# Interface mutations in a minibinder against a HicA family toxin

The target was a type II toxin-antitoxin system HicA family toxin from bacteria.

Target sequence: MSGHHPPLSCAQVKSILKKLGFEPQPQKGTSHEHWKKRENGQLFKVTVDCPKQPFSHDLIRYMARQAGVTVKQFYDALRD

Starting binder sequence: SNAEAARRRRLREMILDYLEYIRDKRRIIREVLNGGAAGDEPGEDNERFIAMLRRMIREKMAVVRALRRRLA

Modelled complex:
Amino acid sequence: MSGHHPPLSCAQVKSILKKLGFEPQPQKGTSHEHWKKRENGQLFKVTVDCPKQPFSHDLIRYMARQAGVTVKQFYDALRD
Amino acid sequence: SNAEAARRRRLREMILDYLEYIRDKRRIIREVLNGGAAGDEPGEDNERFIAMLRRMIREKMAVVRALRRRLA
Repeated sequence: MSGHHPPLSCAQVKSILKKLGFEPQPQKGTSHEHWKKRENGQLFKVTVDCPKQPFSHDLIRYMARQAGVTVKQFYDALRD
Repeated sequence: SNAEAARRRRLREMILDYLEYIRDKRRIIREVLNGGAAGDEPGEDNERFIAMLRRMIREKMAVVRALRRRLA
């Protein structure tokens, strides 16, 4: 029963990260993408591995923890 | 040569990037095991989550080993 939190594509995760205030960083020679945000003197870094899309609940949980938000907040950003 | 030196620098940078991922996943595993799962949803399956993170660590360590062999 995860209809409220379906698997997400890489494009959806990137849209969420942009809405959360993250910016993509240049990536050298790998498929990993780093997205960074500095807020209140704290640096947040999210790793996006697009080949693993659609991202499972557990991968989204991991990215939300990296972003400093709850899973609910992560999905809420997709709809904002 | 300058080309070979640049290639070896890139390989070392890739290794460091993968090691950072591994360290981050180990930190999160420790937090979940120690009850530091603040902000998680009720009913989360911690065993499955940790198993996923451990599998990803094993996969990235295999990459690190392969990259180190190319530097040897």

All structures and binding effects described here were predicted by computation, not measured.

## Helix contacts and the connecting loop

The first trial changed binder Met56 to Leu, and the predicted grip on the target tightened. In the second helix, methionine had rested against target Leu59, whereas leucine only grazed Leu59 and Lys52. Elsewhere, binder Asp17 gained hydrogen bonds to target Thr30 and His32, while binder Tyr21 lost contact with target His34. The benefit may therefore have been indirect. Leu56 was carried forward.

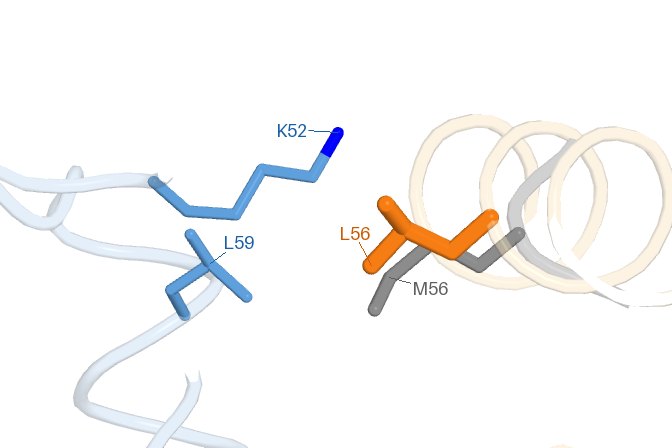
Met56 to Leu near target Lys52 and Leu59, with the old side chain gray, the new one orange and target residues blue. Here and below, any dashes link polar atoms that lie close in one sampled model; the text goes by what most predictions agree on, which may be fewer bonds.

In predicted binding, the Ile28 to Arg variant was severely impaired relative to the best design so far. This first-helix isoleucine had packed against target Tyr62 and Arg65, and the variant had no reliable bound arrangement. A positive charge beside Arg65 was probably a poor substitute for nonpolar packing.

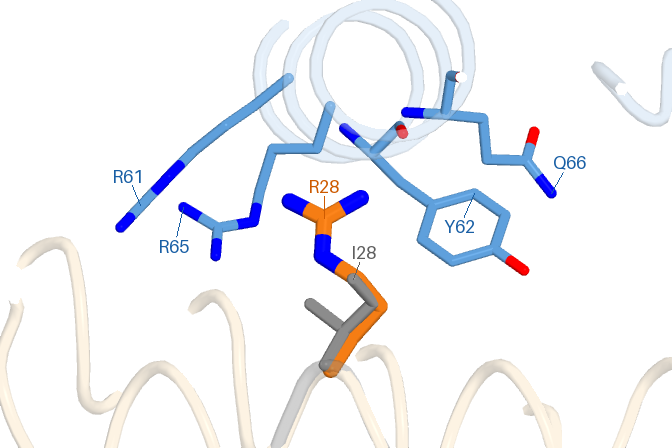
Ile28 to Arg, overlaid on the earlier pose, with target Arg61, Tyr62, Arg65 and Gln66.

When the binder carried Glu41 to Met, its computed affinity fell sharply. The loop glutamate had touched target Val71 and hydrogen-bonded to the backbone of target Lys72. Methionine is poorly suited to such a bond, which may explain why the variant could not be placed with confidence.

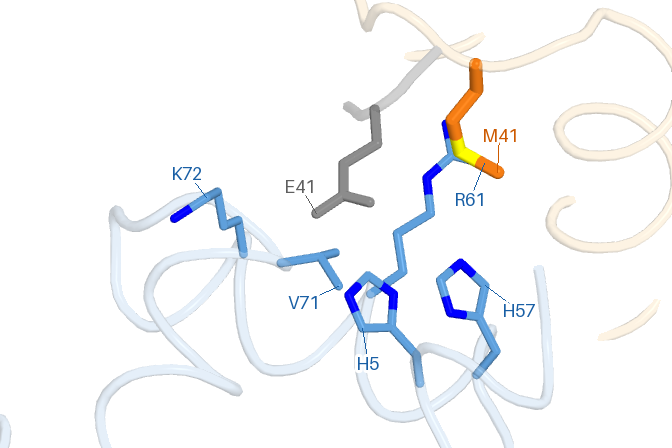
Glu41 to Met, overlaid on the earlier pose, with target residues including Val71 and Lys72.

With Asn46 to Tyr, the binder was predicted to bind far less tightly. Asn46, in the second helix, had hydrogen-bonded to target Arg61. No dependable pose emerged with tyrosine, whose bulky ring probably could not reproduce the geometry of the small amide.

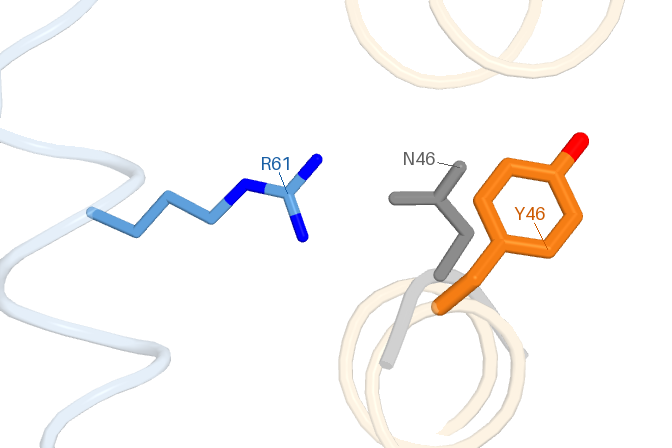
Asn46 to Tyr, overlaid on the earlier pose, with target Arg61.

The modelled grip of the Gly43 to Tyr variant neither tightened nor loosened appreciably. The loop glycine had made no consistent target contact, and tyrosine only brushed target His5 and His57. Binder Glu44 gained a salt bridge to target Arg61, without evident net benefit. The best design so far still carried only Met56 to Leu.

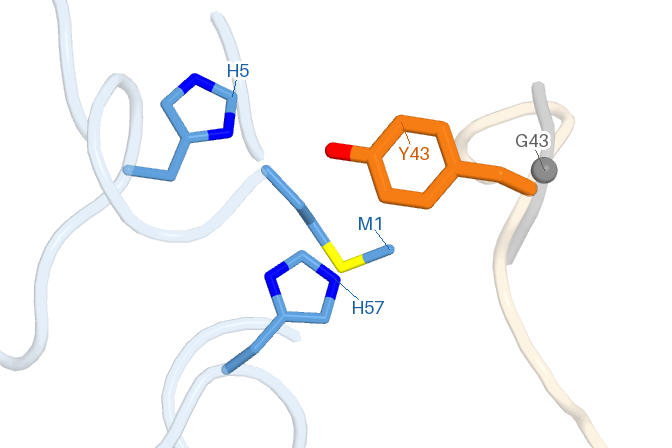
Gly43 to Tyr with target Met1, His5 and His57.

## Aromatic and charged positions on the helices

Predicted binding was greatly impaired by Tyr21 to Trp. From the first helix, tyrosine had lain against target His32 and Thr47, but the tryptophan variant found no convincing placement. Aromatic character alone seemed insufficient, and either the larger ring or the missing hydroxyl could have been responsible.

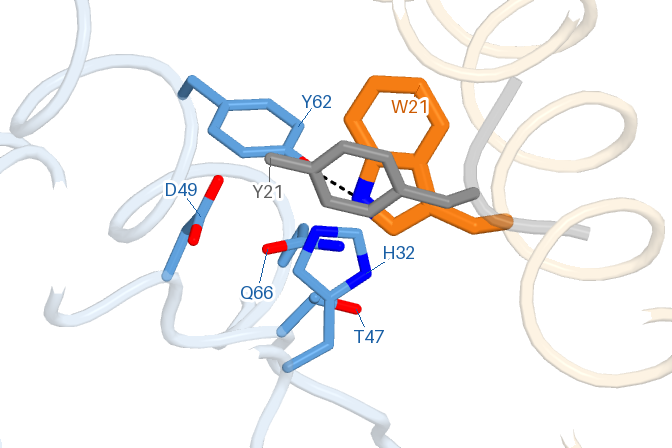
Tyr21 to Trp with target His32, Thr47, Asp49, Tyr62 and Gln66.

Once the binder carried Phe49 to His, its expected affinity dropped steeply. Phe49, in the second helix, had nestled among target Asp58, Arg61 and Tyr62. Histidine left the pose uncertain, suggesting that a smaller, more polar ring suited this site poorly. Even charged residues have carbon segments against which a phenyl ring can pack.

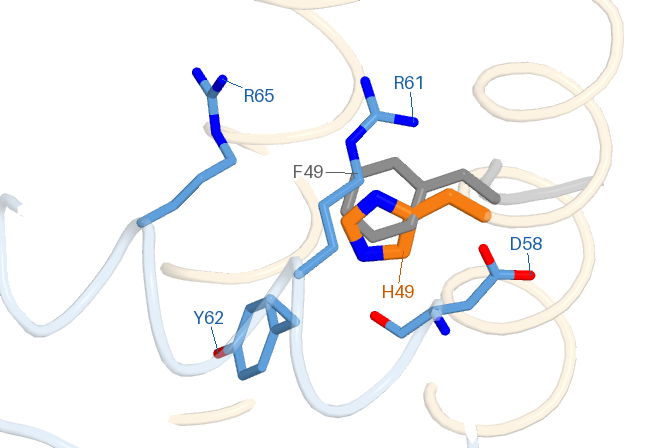
Phe49 to His, overlaid on the earlier pose, with target Asp58, Arg61, Tyr62 and Arg65.

With Glu31 to Leu, the modelled binder held the target much less tightly. The first-helix glutamate had formed a salt bridge with target Arg65, and no trustworthy pose was found without it. Leucine could not offset the arginine's charge, a likely reason for the decline.

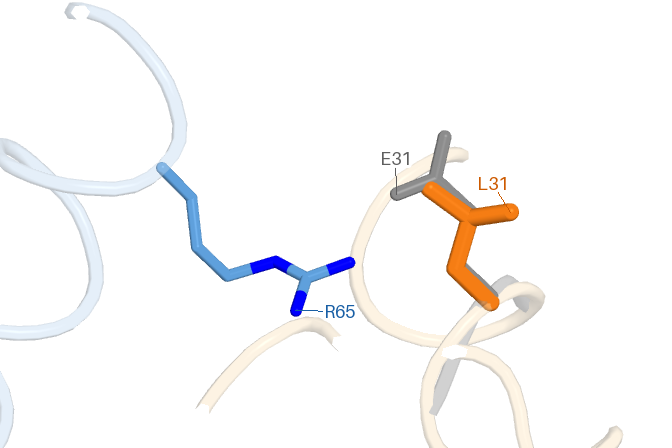
Glu31 to Leu, overlaid on the earlier pose, with target Arg65.

## The loop and the second helix

The predicted grip of the Glu41 to Ala variant loosened greatly. Alanine lacked both the glutamate's reach toward target Val71 and the carboxylate that could bond to the Lys72 backbone, and the complex was poorly defined. As both a short and a long nonpolar replacement had fared badly, the missing polar group seemed more important than size.

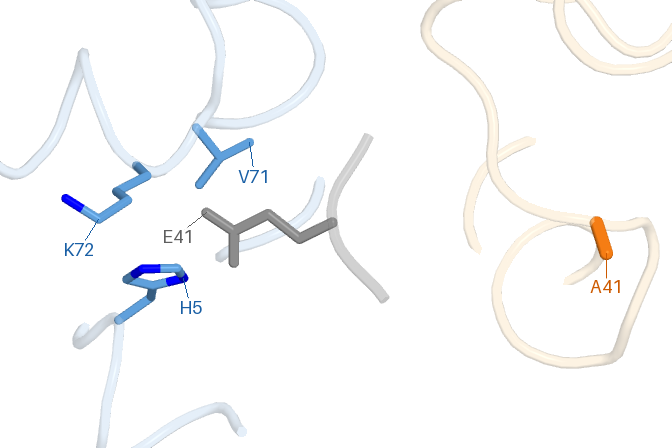
Glu41 to Ala, overlaid on the earlier pose, with target His5, Val71 and Lys72.

In computed binding, the Met52 to Arg variant was heavily impaired. Met52, in the second helix, had packed against target Asp58 and Leu59. Arginine could in principle have paired with Asp58, yet no reliable pose resulted. The site appeared to prefer nonpolar cover for Leu59 over an added charge.

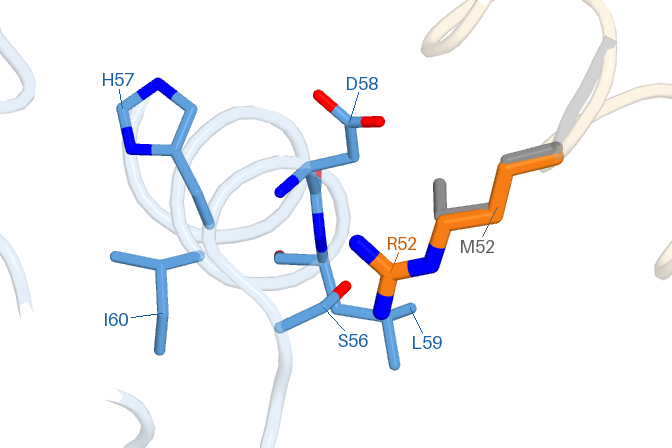
Met52 to Arg, overlaid on the earlier pose, with target Ser56 through Ile60.

When the binder carried Phe49 to Ile, its predicted affinity fell substantially. The ring's packing against target Asp58, Arg61 and Tyr62 gave way to glancing contact with Arg61 and Arg65. The binder shifted, its Asp17 left target His34, and its Asp24 lost hydrogen bonds to target Tyr62 and Gln66. Together with the histidine result, this suggested that position 49 needed a broad, flat shape as well as hydrophobicity.

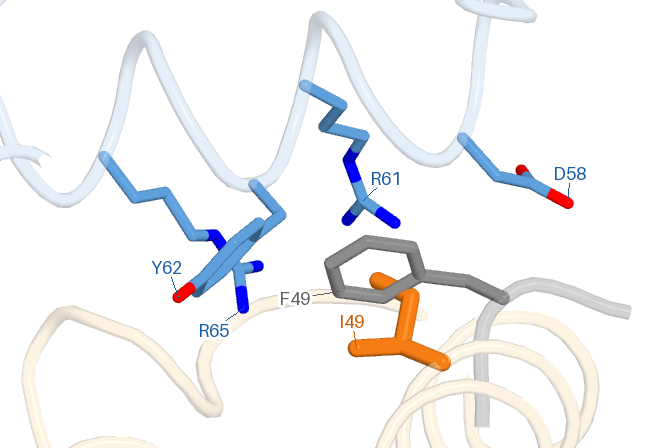
Phe49 to Ile with target Asp58, Arg61, Tyr62 and Arg65.

With Glu41 to Leu, the binder was expected to bind much more weakly. Leucine might have suited target Val71, but its side chain could not replace the hydrogen bond to the Lys72 backbone. The bound arrangement was again uncertain.

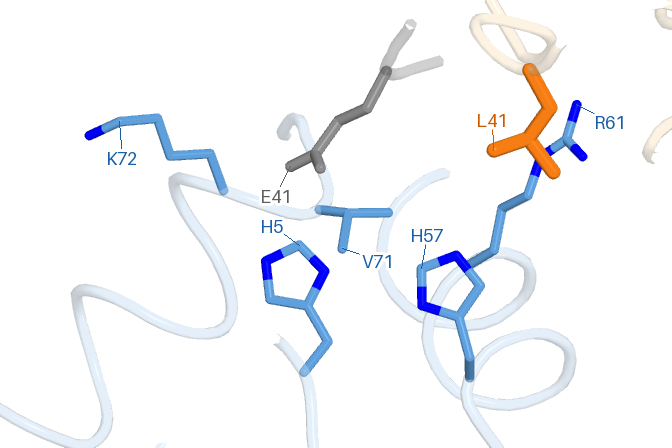
Glu41 to Leu, overlaid on the earlier pose, with target residues including Val71 and Lys72.

The computed grip of the Arg48 to His variant stayed about the same. At this second-helix position, a salt bridge to target Asp58 became a hydrogen bond to the same residue. Binder Tyr18 and Lys60 also gained hydrogen bonds to target Ser31, the former through the serine's backbone. These polar contacts may have compensated for the lost charge pair, but the mutation was not kept.

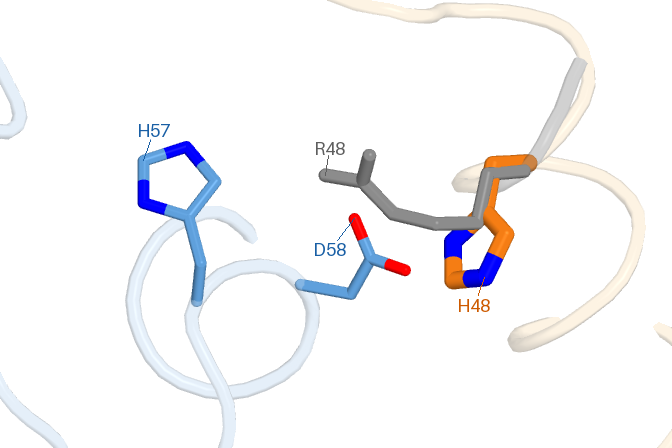
Arg48 to His with target His57 and Asp58.

Modelled binding was severely impaired by Glu41 to Val. In place of the glutamate's contacts with target Val71 and Lys72, valine yielded no credible pose. Like the other replacements here, it removed both the negative charge and a good hydrogen-bond acceptor, so those effects could not be separated.

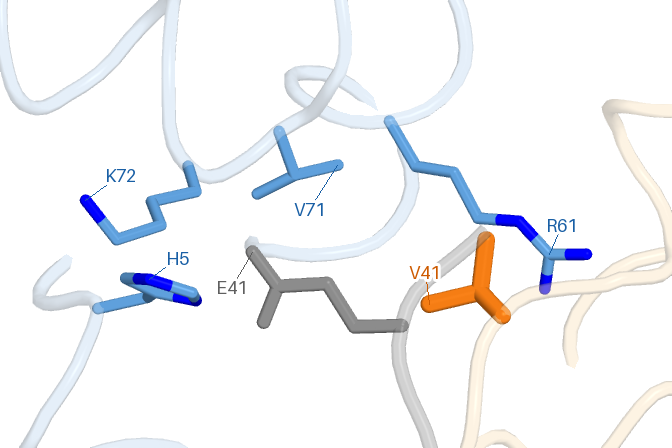
Glu41 to Val, overlaid on the earlier pose, with target His5, Arg61, Val71 and Lys72.

Once the binder carried Pro42 to Trp, its predicted affinity fell sharply. The loop proline had no persistent target contact, so lost contacts did not explain the result or the uncertain pose. Its rigid backbone may have helped shape the loop around binder Glu41.

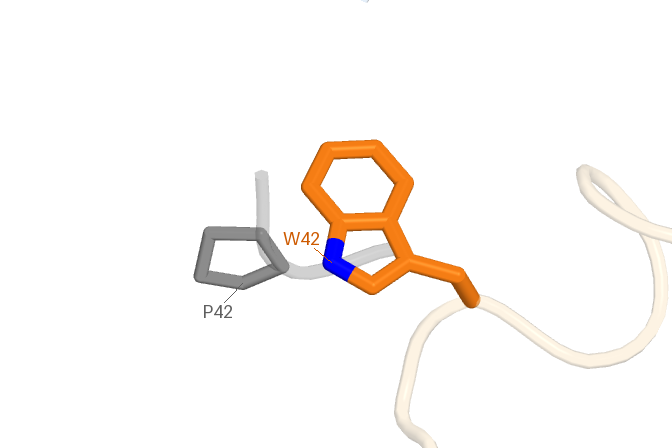
Pro42 to Trp, overlaid on the earlier pose, with no target residue close enough to be drawn.

## The target-facing side of the first helix

With Ile28 to Met, the binder was predicted to bind more tightly. Methionine packed against target Tyr62 and Arg65, as isoleucine had, while binder Asp24 lost its hydrogen bonds to target Tyr62 and Gln66. The contacts alone did not account for the gain, although a flexible, unbranched and uncharged side chain may have fitted this surface better. Met28 joined Leu56 in the best design so far.

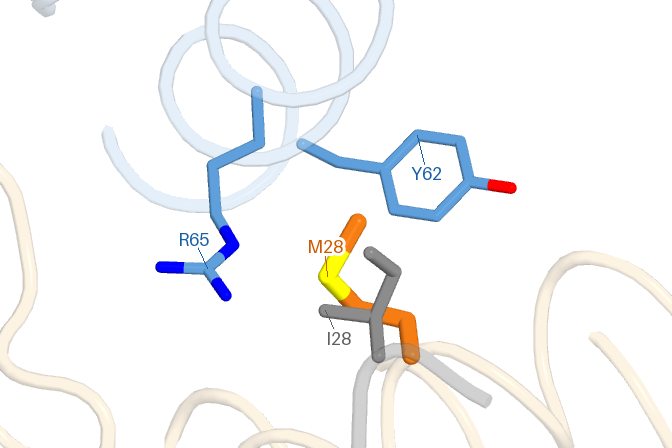
Ile28 to Met with target Tyr62 and Arg65.

The modelled grip of the Tyr18 to Leu variant loosened drastically. Tyrosine had rested on the target loop at Thr30 and His32, and the leucine variant could not be positioned reliably. That loop probably favored the broad ring, its hydroxyl, or both.

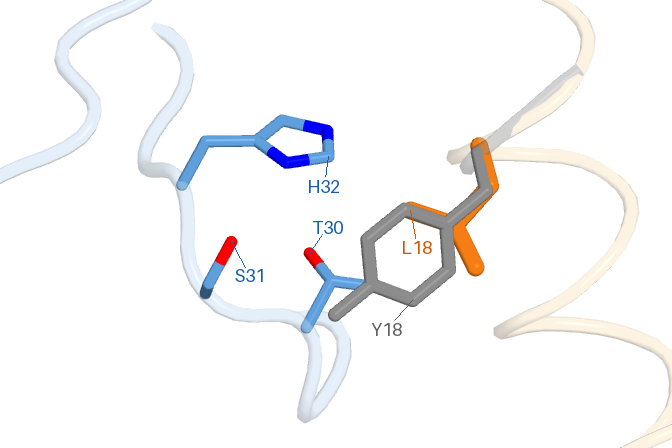
Tyr18 to Leu, overlaid on the earlier pose, with target Thr30, Ser31 and His32.

In predicted binding, the Lys25 to Ala variant was improved. Lysine had packed against target Tyr62 and hydrogen-bonded to it, whereas alanine bonded to it through the binder backbone. Binder Tyr21 gained packing and a hydrogen bond with target Asp49, and binder Phe49 gained packing against target Arg65. Removing a long, positive side chain near a basic surface may have let these rings settle more closely. Ala25 was retained.

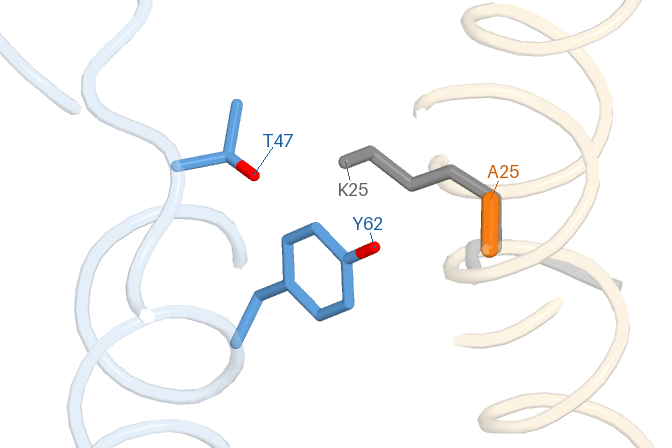
Lys25 to Ala with target Thr47 and Tyr62.

## The whole interface

The best design overall combined Met56 to Leu, Ile28 to Met and Lys25 to Ala. It was predicted to bind far better than the starting design, and its interface was modelled with confidence.

Final binder sequence: SNAEAARRRRLREMILDYLEYIRDARRMIREVLNGGAAGDEPGEDNERFIAMLRRLIREKMAVVRALRRRLA

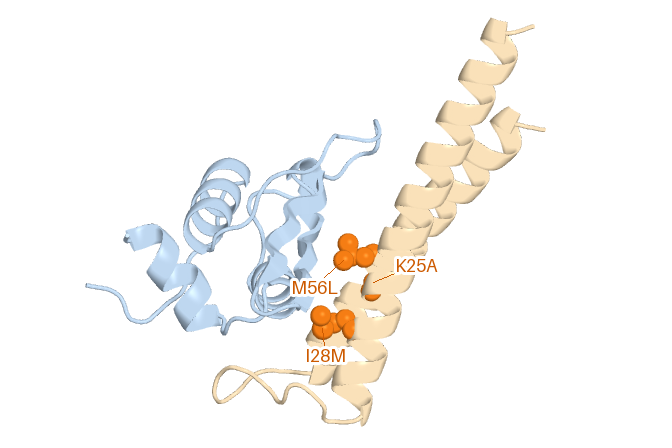
The final complex, with the target pale blue, the binder pale orange and side chains that differ from the start as orange spheres.

The predictions favored nonpolar packing against the target helix bearing Asp58, Leu59, Arg61, Tyr62 and Arg65. On the binder, this meant a phenyl ring at position 49 and methionines at 28 and 52, with alanine preferred to lysine at 25 and leucine to methionine at 56. Binder tyrosines at 18 and 21 were favored against a second target patch, formed by Thr30, Ser31, His32, Thr47 and Asp49, where they supplied both packing and hydrogen bonds. Binder Asp17 also hydrogen-bonded to this patch, although it was never mutated.

Around these patches, the predictions favored keeping binder Glu41 for the target Lys72 backbone, binder Asn46 for target Arg61, and Pro42 in the binder loop. Glutamate was preferred to leucine at position 31, though its salt bridge was not among the final contacts, and position 48 accepted either arginine or histidine opposite target Asp58. The predictions argued against arginine at the packing positions 28 and 52, nonpolar replacements for Glu31 or Glu41, bulky rings at 42 or 46, and the tested changes in size or shape at Tyr18, Tyr21 and Phe49.